The target is a short-chain dehydrogenase/reductase from the leotiomyceta, a group of fungi. Its binding site is formed by helices and loops, where a broad hydrophobic surface rich in methionine and leucine lies beside a polar patch containing an arginine and a histidine.

Target sequence: MVSFNPKRDIPALDGKVILVTGGNIGLGKQSVLEFSRHGPEQVWLAARNLDKAKAAADEIKQQVPDAPIKLLELDLSSFESVKRAAQTFSAGSDRLDILMLNAGIMAAPPGLSKDGYEIQFGTNHMGHALLTKLLLPILERTARSGPDADVRIVSLSSRGHMLAPKGGIQFDSLKTRADSLGAYGRYGQSKLSNILFARQLAQLYPQFTVSAIHPGMVRTNLLSGATGSPLMQMVFNLSRALRVASPVEKGALNQLWASVSKDVKSGEYYEPVGVGGSATVHGKDDDLAQKLWDWTEKELAEHAA

Starting sequence of the 66-residue minibinder: DEIYREFFREAKAKKSKNLEIRMHLIMYDDFVDYVDNFGDVPDDRVELIFSFFLIAYYALEAKAKR

Predicted starting complex, target first:
């Protein structure tokens, strides 16, 4: 993997505005902390629960007293919440330099988002797709703001995208509970969607640098609330207890690298840090990426107008 | 160490369709990547975790045969 040290290798971020979804805990919180050390204009910490967002910001400010953190309420399972968050952000900033699409859920019980999408797909992909769509005017304006503009969109995916069902995306499952896919099949489908979204966005907006990344197995609460195998929970918990799972500082390296490195190839999937080329055949499928994009745009049309 | 790595190389080559086994093998690959790239885990802990991955693999394989 590529060597990356956030304190040394993140450049000065003067004048830059950053938005991190799921910024109150885990990898998102670590990313907000590391960005704050480099003098950004604003770092927007987006989270579902504002009390937890405030607590996370206070903890970061103990380490970085001048951290320019703005709180943003955002529930990615609700288009209404995404629209309000986009309006609040747009009222508070004229630019967006780094959009880190970090939030996600894994192996949730079968269910639907508030807008009728399978809950993992609805949260991990549709919520982020709408947020990005509503912020495109600001992202485009930032990309043309000067010769040094460097607009980054980082989509968190997973090695688990290889668990996606046959064909990659089962389109007839996306507005159902998708019980037959199982918790990991639904997860894999949503994380493949994160790769495909980044791939197509990069094709359509060459003025952005867009990437998907895998953070590795990290000491986080990602599996909390999952209905996955008890055996996998046991192995994960033993790995944490024996300190062989990645701490959040190491787990955040890939998304931080993707946010700032000049070596990022737009549209690529990185697993591990800085190493491209390991997406499945479905994750490299331009036709599938376009199909998912067109499907997503049709579903979002009534919400972005 | 090398005995476990060879076992799991062969296990991955079987290309199981069972999602629990496939997820287990993904967790194994993440563990190996962590050990190989950061090197801050004592050898006795590495061997212990390998043995748990092996035990859990056999249990998942037995469950899949039901």
């Amino acid at each position: 993997m590529v060597s990356f040290n956030p304190k040394r290798d993140i450049p000065a971020l003067d004048g830059k505005v950053i938005l991190v979804t799921g910024g109150n805990i885990g990898l998102g919180k670590q990313s907000v902390l590391e960005f704050s050390r480099h003098g950004p204009e604003q770092v927007w910490l987006a989270a579902r629960n504002l009390d937890k967002a405030k607590a996370a910001a206070d903890e970061i400010k103990q380490q970085v007293p001048d951290a320019p953190i703005k709180l943003l309420e955002l529930d990615l399972s609700s288009f209404e919440s995404v629209k309000r968050a986009a309006q609040t952000f747009s009222a508070g900033s004229d630019r967006l330099d780094i959009l880190m699409l970090n939030a996600g859920i894994m192996a949730a019980p079968p269910g639907l988002s508030k807008d009728g999408y399978e809950i993992q797909f609805g949260t991990n992909h549709m919520g982020h797709a709408l947020l990005t769509k509503l912020l495109l005017p600001i992202l485009e304006r930032t990309a043309r703001s000067g010769p040094d503009a460097d607009v980054r969109i980082v989509s968190l995916s997973s090695r688990g995208h290889m668990l996606a069902p046959k064909g990659g995306i089962q389109f007839d499952s996306l507005k159902t509970r998708a019980d037959s896919l199982g918790a990991y099949g639904r997860y894999g489908q949503s994380k493949l969607s994160n790769i495909l979204f980044a791939r197509q966005l990069a094709q359509l907006y060459p003025q952005f640098t867009v990437s998907a990344i895998h953070p590795g197995m990290v000491r986080t609460n990602l599996l909390s609330g999952a209905t996955g195998s008890p055996l996998m929970q046991m192995v994960f918990n033993l790995s944490r207890a024996l300190r062989v799972a990645s701490p959040v500082e190491k787990g955040a390296l890939n998304q931080l690298w993707a946010s700032v490195s000049k070596d990022v190839k737009s549209g690529e999937y990185y697993e591990p840090v800085g190493v491209g080329g390991s997406a499945t055949v479905h994750g490299k499928d331009d036709d599938l990426a376009q199909k998912l994009w067109d499907w997503t745009e049709k579903e979002l049309a009534e919400h972005a107008a | 160490d090398e005995i476990y790595r060879e076992f799991f190389r062969e296990a991955k080559a079987k290309k199981s369709k069972n999602l629990e086994i496939r997820m287990h093998l993904i967790m194994y690959d993440d563990f190996v990547d962590y050990v190989d790239n950061f090197g801050d885990v004592p050898d006795d802990r590495v061997e212990l975790i390998f043995s748990f991955f092996l035990i859990a693999y056999y249990a998942l394989e037995a469950k899949a045969k039901r």

All structures and binding effects described here are predicted by computation, and none is measured in the laboratory.

At the start, the binder's second helix lays Leu19, Met23, Ile26 and Met27 against the target and presents Asp30 and Asp33 to target Arg159. Its third helix adds hydrophobic contacts from target Leu231 to Val244. Each design is made from the best one so far, called the parent, and compared with it.

## Design 1: Asp30Met

The binder is modified through Asp30Met, and its predicted affinity for the target falls. In the parent, Asp30 forms a salt bridge with target Arg159 and hydrogen bonds to target His214 and the backbone of Met217. Methionine has no charge and accepts hydrogen bonds poorly, so it probably cannot sustain this network. The variant has no reliable modelled pose, and the parent stays.

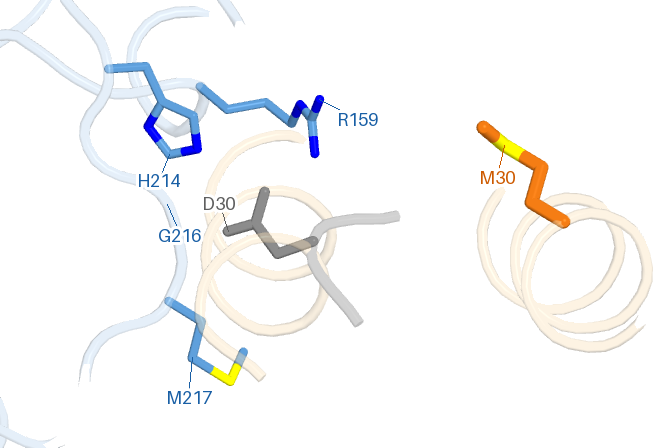
Asp30Met laid onto the parent's pose, with the old side chain in gray, the new one in orange, and target Arg159, His214, Gly216 and Met217 in blue. Throughout, dashed lines are the polar contacts of just the one model drawn; only those that persist from model to model count as bonds in the text.

## Design 2: Glu20Met, Met27Val, Asp33Lys

The binder bearing Glu20Met, Met27Val and Asp33Lys is predicted to stick to the target worse than the parent. In the parent's second helix, Glu20 hydrogen bonds to target Ser229, Met27 nestles among target Met217, Met232, Val235 and Phe236, and Asp33 pairs with target Arg159. The new contacts are uncertain. A lost hydrogen bond, valine's shorter reach or repulsion between lysine and arginine could each contribute. None of the replacements is kept.

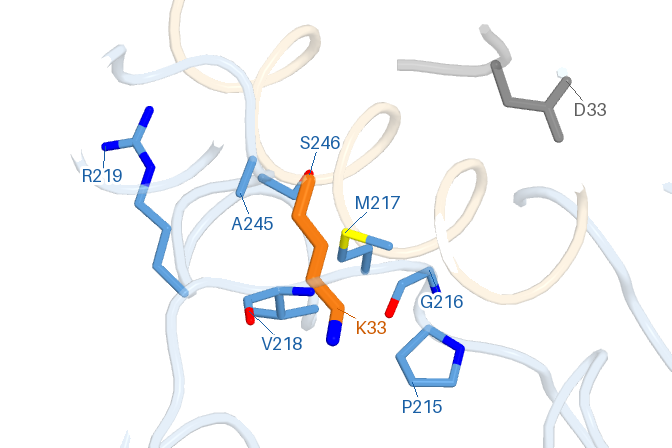
Asp33Lys laid onto the parent's pose, with target residues including Met217, Arg219 and Ser246.

## Design 3: Tyr34Met

With Tyr34Met, the binder appears in the prediction to bind less tightly. Tyr34, late in the second helix, rests against Ser246 and Pro247 in a target loop. A flexible methionine may cover this loop less well than a flat ring does, although its placement is unresolved. Tyrosine stays.

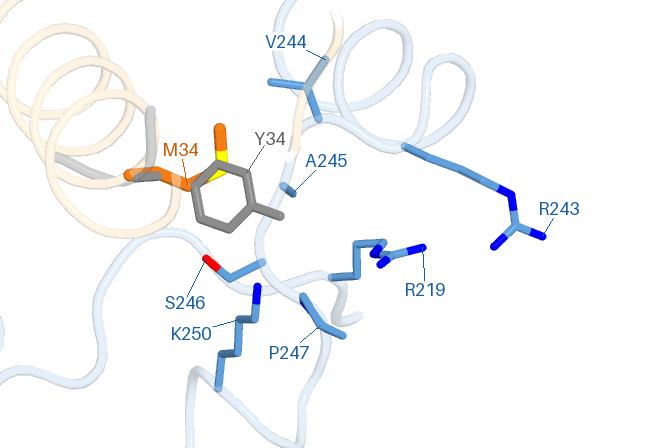
Tyr34Met with target residues including Val244, Ser246, Pro247 and Lys250.

## Design 4: Arg66Lys

The replacement Arg66Lys modifies the binder's last residue, and computed affinity falls. Arg66 makes no lasting contact with the target, and lysine preserves its charge, yet the variant cannot be placed with confidence. The contacts do not explain this result, and the parent is retained.

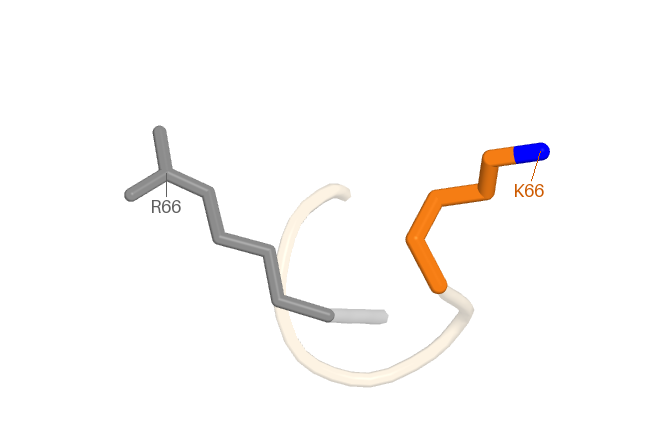
Arg66Lys laid onto the parent's pose, with no target residue near enough to draw.

## Design 5: Leu19Phe

The binder bearing Leu19Phe is expected to hold the target less well than the parent. Leu19, in the second helix, lies against target Leu163. Phenylalanine is also hydrophobic, so its larger, more rigid shape may be the difficulty, but there is no dependable pose to confirm this. Leucine remains.

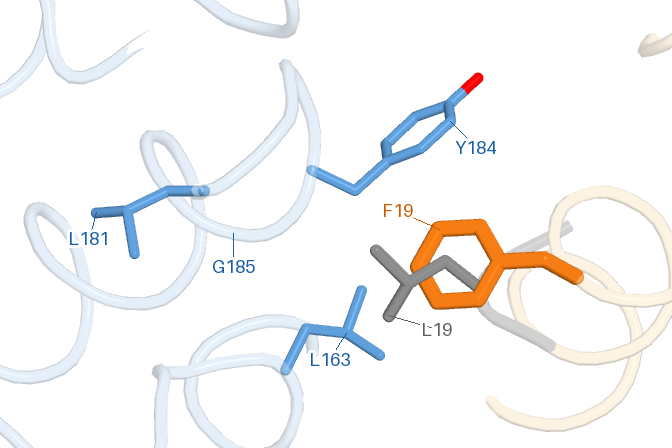
Leu19Phe with target Leu163, Leu181, Tyr184 and Gly185.

## Design 6: Asp1Pro

With Asp1Pro, the modelled binder appears to bind the target more tightly. Neither residue at the binder's first position touches the target consistently. Elsewhere, binder Leu19 gains contact with target Tyr184 and binder Ile49 with target Leu238, while binder Asp30 loses its packing against target Gly216. Proline may subtly alter how the binder settles, so any benefit is probably indirect. This design becomes the parent.

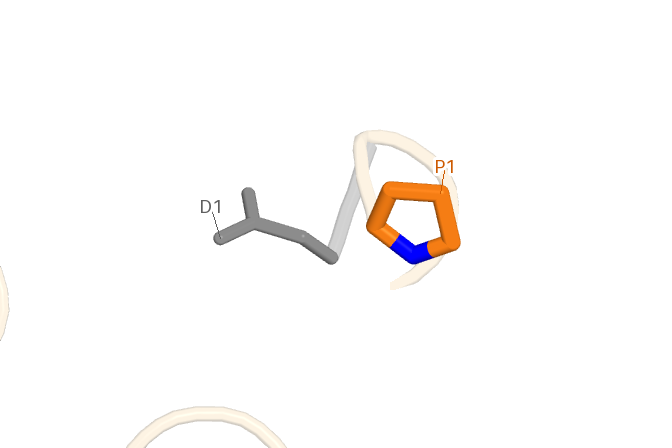
Asp1Pro, with no target residue close enough to be shown.

## Design 7: Asp33Tyr, Tyr34Ile, Phe52Met

The binder is modified through Asp33Tyr, Tyr34Ile and Phe52Met, and its predicted affinity falls sharply. In the parent, Asp33 pairs with target Arg159, Tyr34 spans target Val244, Ser246, Pro247 and Lys250, and Phe52 in the third helix meets target Leu238. No clear binding arrangement emerges for the variant. Losing the charge or either original ring could matter, but the effects cannot be separated. The parent stays.

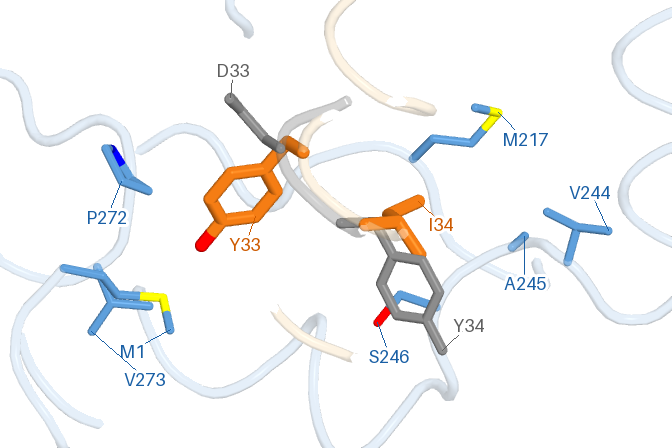
Tyr34Ile and Asp33Tyr with target residues including Met1, Val244, Ser246 and Pro272.

## Design 8: Met27Trp, Asp33Met, Phe52Leu

The binder bearing Met27Trp, Asp33Met and Phe52Leu is predicted to stick far worse than the parent. Its position on the target is uncertain. Tryptophan may crowd the space that binder Met27 occupies beside target Met232 and Phe236, methionine cannot replace the salt bridge to target Arg159, and leucine offers target Leu238 less surface. Any of these could be responsible, and all are dropped.

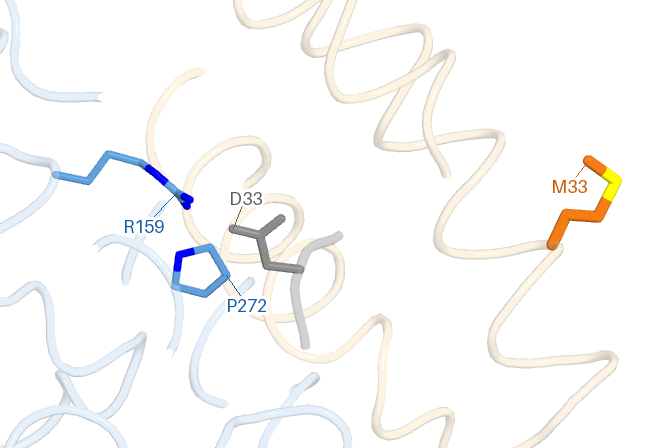
Asp33Met laid onto the parent's pose, with target Arg159 and Pro272.

## Design 9: Asp30Glu, Val35Thr, Asn37Ser

With Asp30Glu, Val35Thr and Asn37Ser, the binder appears by computation to bind less tightly. In the parent, Asp30 engages target Arg159 and His214, Val35 has no stable target partner, and Asn37 hydrogen bonds to the backbone of target Met1. Glutamate keeps the charge but may overshoot, serine may fall short, and threonine adds polarity to the helix. With no trustworthy pose, these remain possibilities. The parent is unchanged.

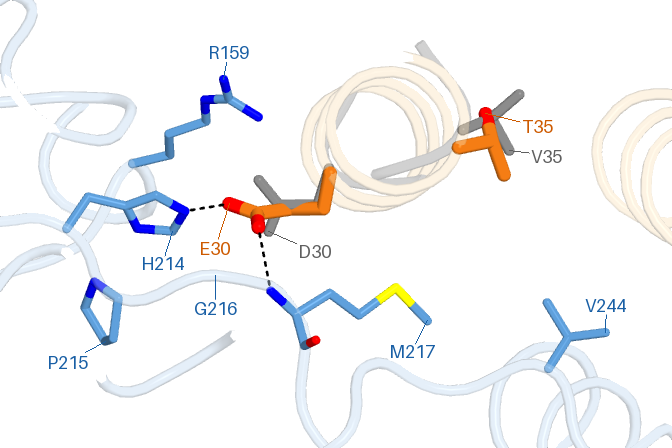
Asp30Glu and Val35Thr with target residues including Arg159, His214, Met217 and Val244.

## Design 10: Arg22Trp

Arg22Trp modifies the binder's second helix, and predicted affinity drops steeply. Arg22 donates a hydrogen bond to the backbone of target Met162 and leans on target Leu163. The bulky indole plausibly fits poorly against these residues, though the variant's contacts cannot be established. The replacement is discarded.

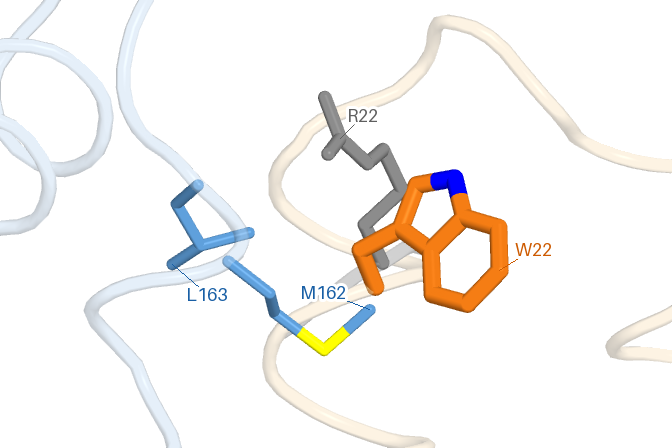
Arg22Trp with target Met162 and Leu163.

## Design 11: Tyr34Leu

The binder bearing Tyr34Leu is computed to stick worse than the parent. Leucine still touches target Val244 and Ser246 and adds Ala245, but it no longer reaches Pro247 or Lys250. Binder Arg45 gains contact with target Val244, while binder His24 loses target Met232. Together with Tyr34Met, this suggests that hydrophobicity alone is insufficient here and that tyrosine's reach or shape matters. The parent stays.

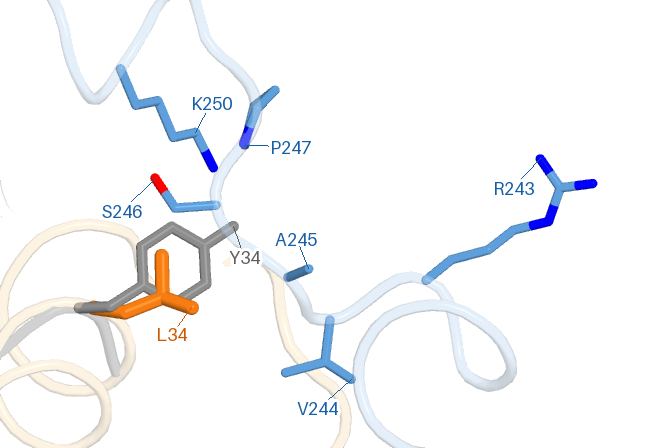
Tyr34Leu with target Arg243 through Pro247, and Lys250.

## Design 12: Glu20Asp

With Glu20Asp, the binder is predicted to bind the target more tightly. In the current parent, Glu20 only grazes target Tyr184 and Ser229. Aspartate hydrogen bonds to that serine and sits against target Met232, probably because its shorter chain positions the carboxylate better.

Packing also shifts. Binder Met23, Phe52 and Phe53 gain contact with target Phe236, Leu242 and Val244, respectively. Binder His24 and Met27 lose their packing against target Met232, as does binder Val41 against target Val244. This design becomes the parent and carries Asp1Pro with it.

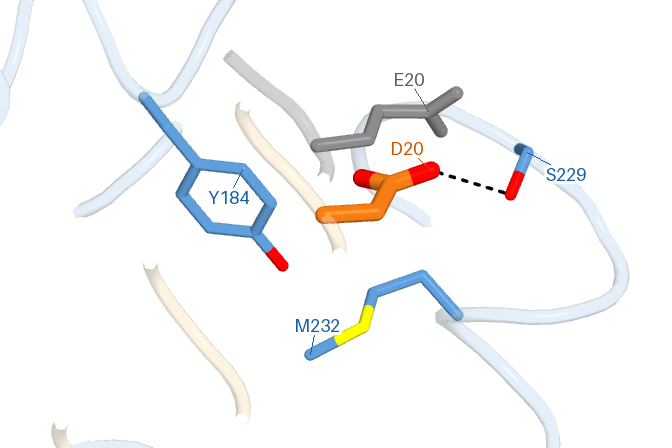
Glu20Asp with target Tyr184, Ser229 and Met232.

## Design 13: Leu19Pro, Ile26Ala, Phe53Ile

The binder is altered through Leu19Pro, Ile26Ala and Phe53Ile, and its expected affinity falls a long way. In the parent, Leu19 touches target Leu163 and Tyr184, Ile26 fits against target Arg159, Met162 and Leu163, and Phe53 meets target Val244. The variant yields no convincing pose. Proline may disturb the second helix, and the smaller side chains may leave gaps, but no single cause is isolated. None of these replacements is carried forward.

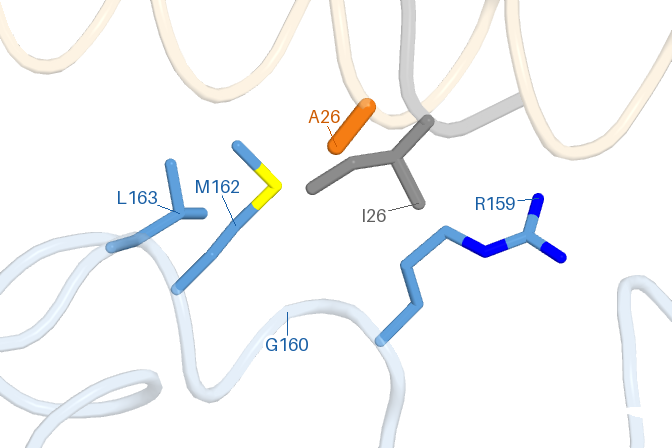
Ile26Ala with target Arg159, Gly160, Met162 and Leu163.

## Design 14: Arg22Gln, His24Leu, Tyr28Phe

The binder bearing Arg22Gln, His24Leu and Tyr28Phe is predicted to stick better than the parent. All lie in the second helix. Gln22 keeps the contact with target Leu163 but gives up the hydrogen bond to target Met162, which suggests that Arg22Trp suffers more from its shape than from losing that bond. Binder Leu24, like the histidine before it, only brushes target Met232 and Val235, and neither ring at position 28 has a persistent target contact. Binder Met23 newly reaches target Leu223. The contacts do not reveal which replacement helps, and all are kept.

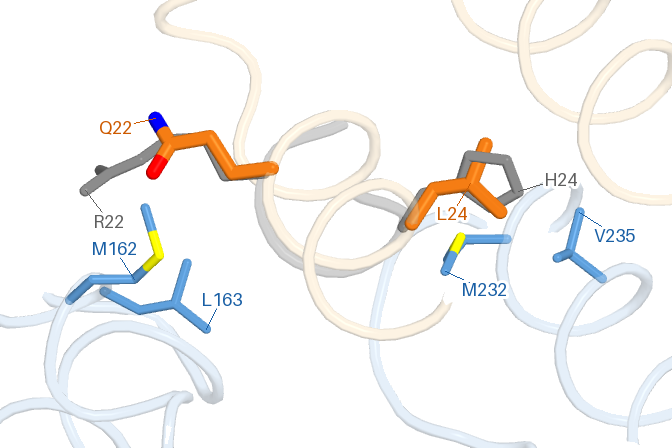
Arg22Gln and His24Leu with target Met162, Leu163, Met232 and Val235.

## What this target wants

Design 14 is the best overall. It carries Asp1Pro, Glu20Asp, Arg22Gln, His24Leu and Tyr28Phe, has a confidently modelled interface, and is predicted to bind far better than the starting design.

Final sequence: PEIYREFFREAKAKKSKNLDIQMLLIMFDDFVDYVDNFGDVPDDRVELIFSFFLIAYYALEAKAKR

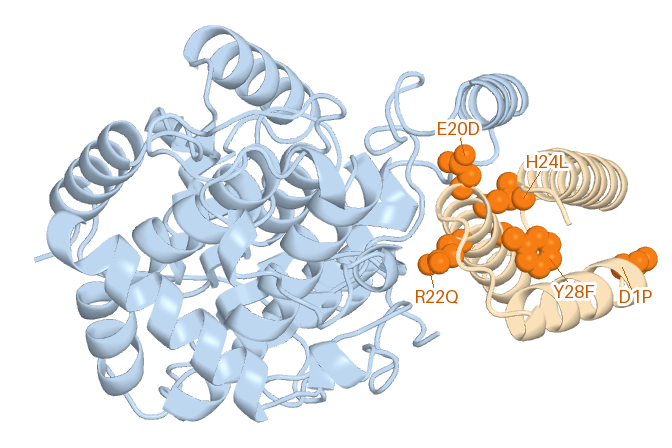
The final complex, with the target in pale blue, the binder in pale orange and the side chains that differ from the start as orange spheres.

The predictions favor short acidic side chains at two binder positions: Asp30, facing target Arg159, His214 and the Met217 backbone, and Asp20, which in the final complex hydrogen bonds to target Tyr184 and Ser229. They also favor tyrosine over methionine or leucine at binder position 34, along target Ser246, Pro247 and Lys250, and leucine over phenylalanine at binder position 19. Position 22 accommodates a slender polar side chain beside target Leu163.

The favored designs keep binder Asp33 paired with target Arg159, and cover the hydrophobic surface with binder Met23, Ile26, Met27, Phe52 and Phe53. None of these is replaced on its own, so their individual importance is less certain. Away from the interface, the predictions prefer proline at the binder's first position and arginine at its last, for reasons the contacts leave unclear.

The predictions argue against tryptophan at binder position 22 and methionine in place of Asp30. More tentatively, they discourage removing the charge at position 33, putting proline in the second helix, or shrinking the side chains that cover the hydrophobic surface.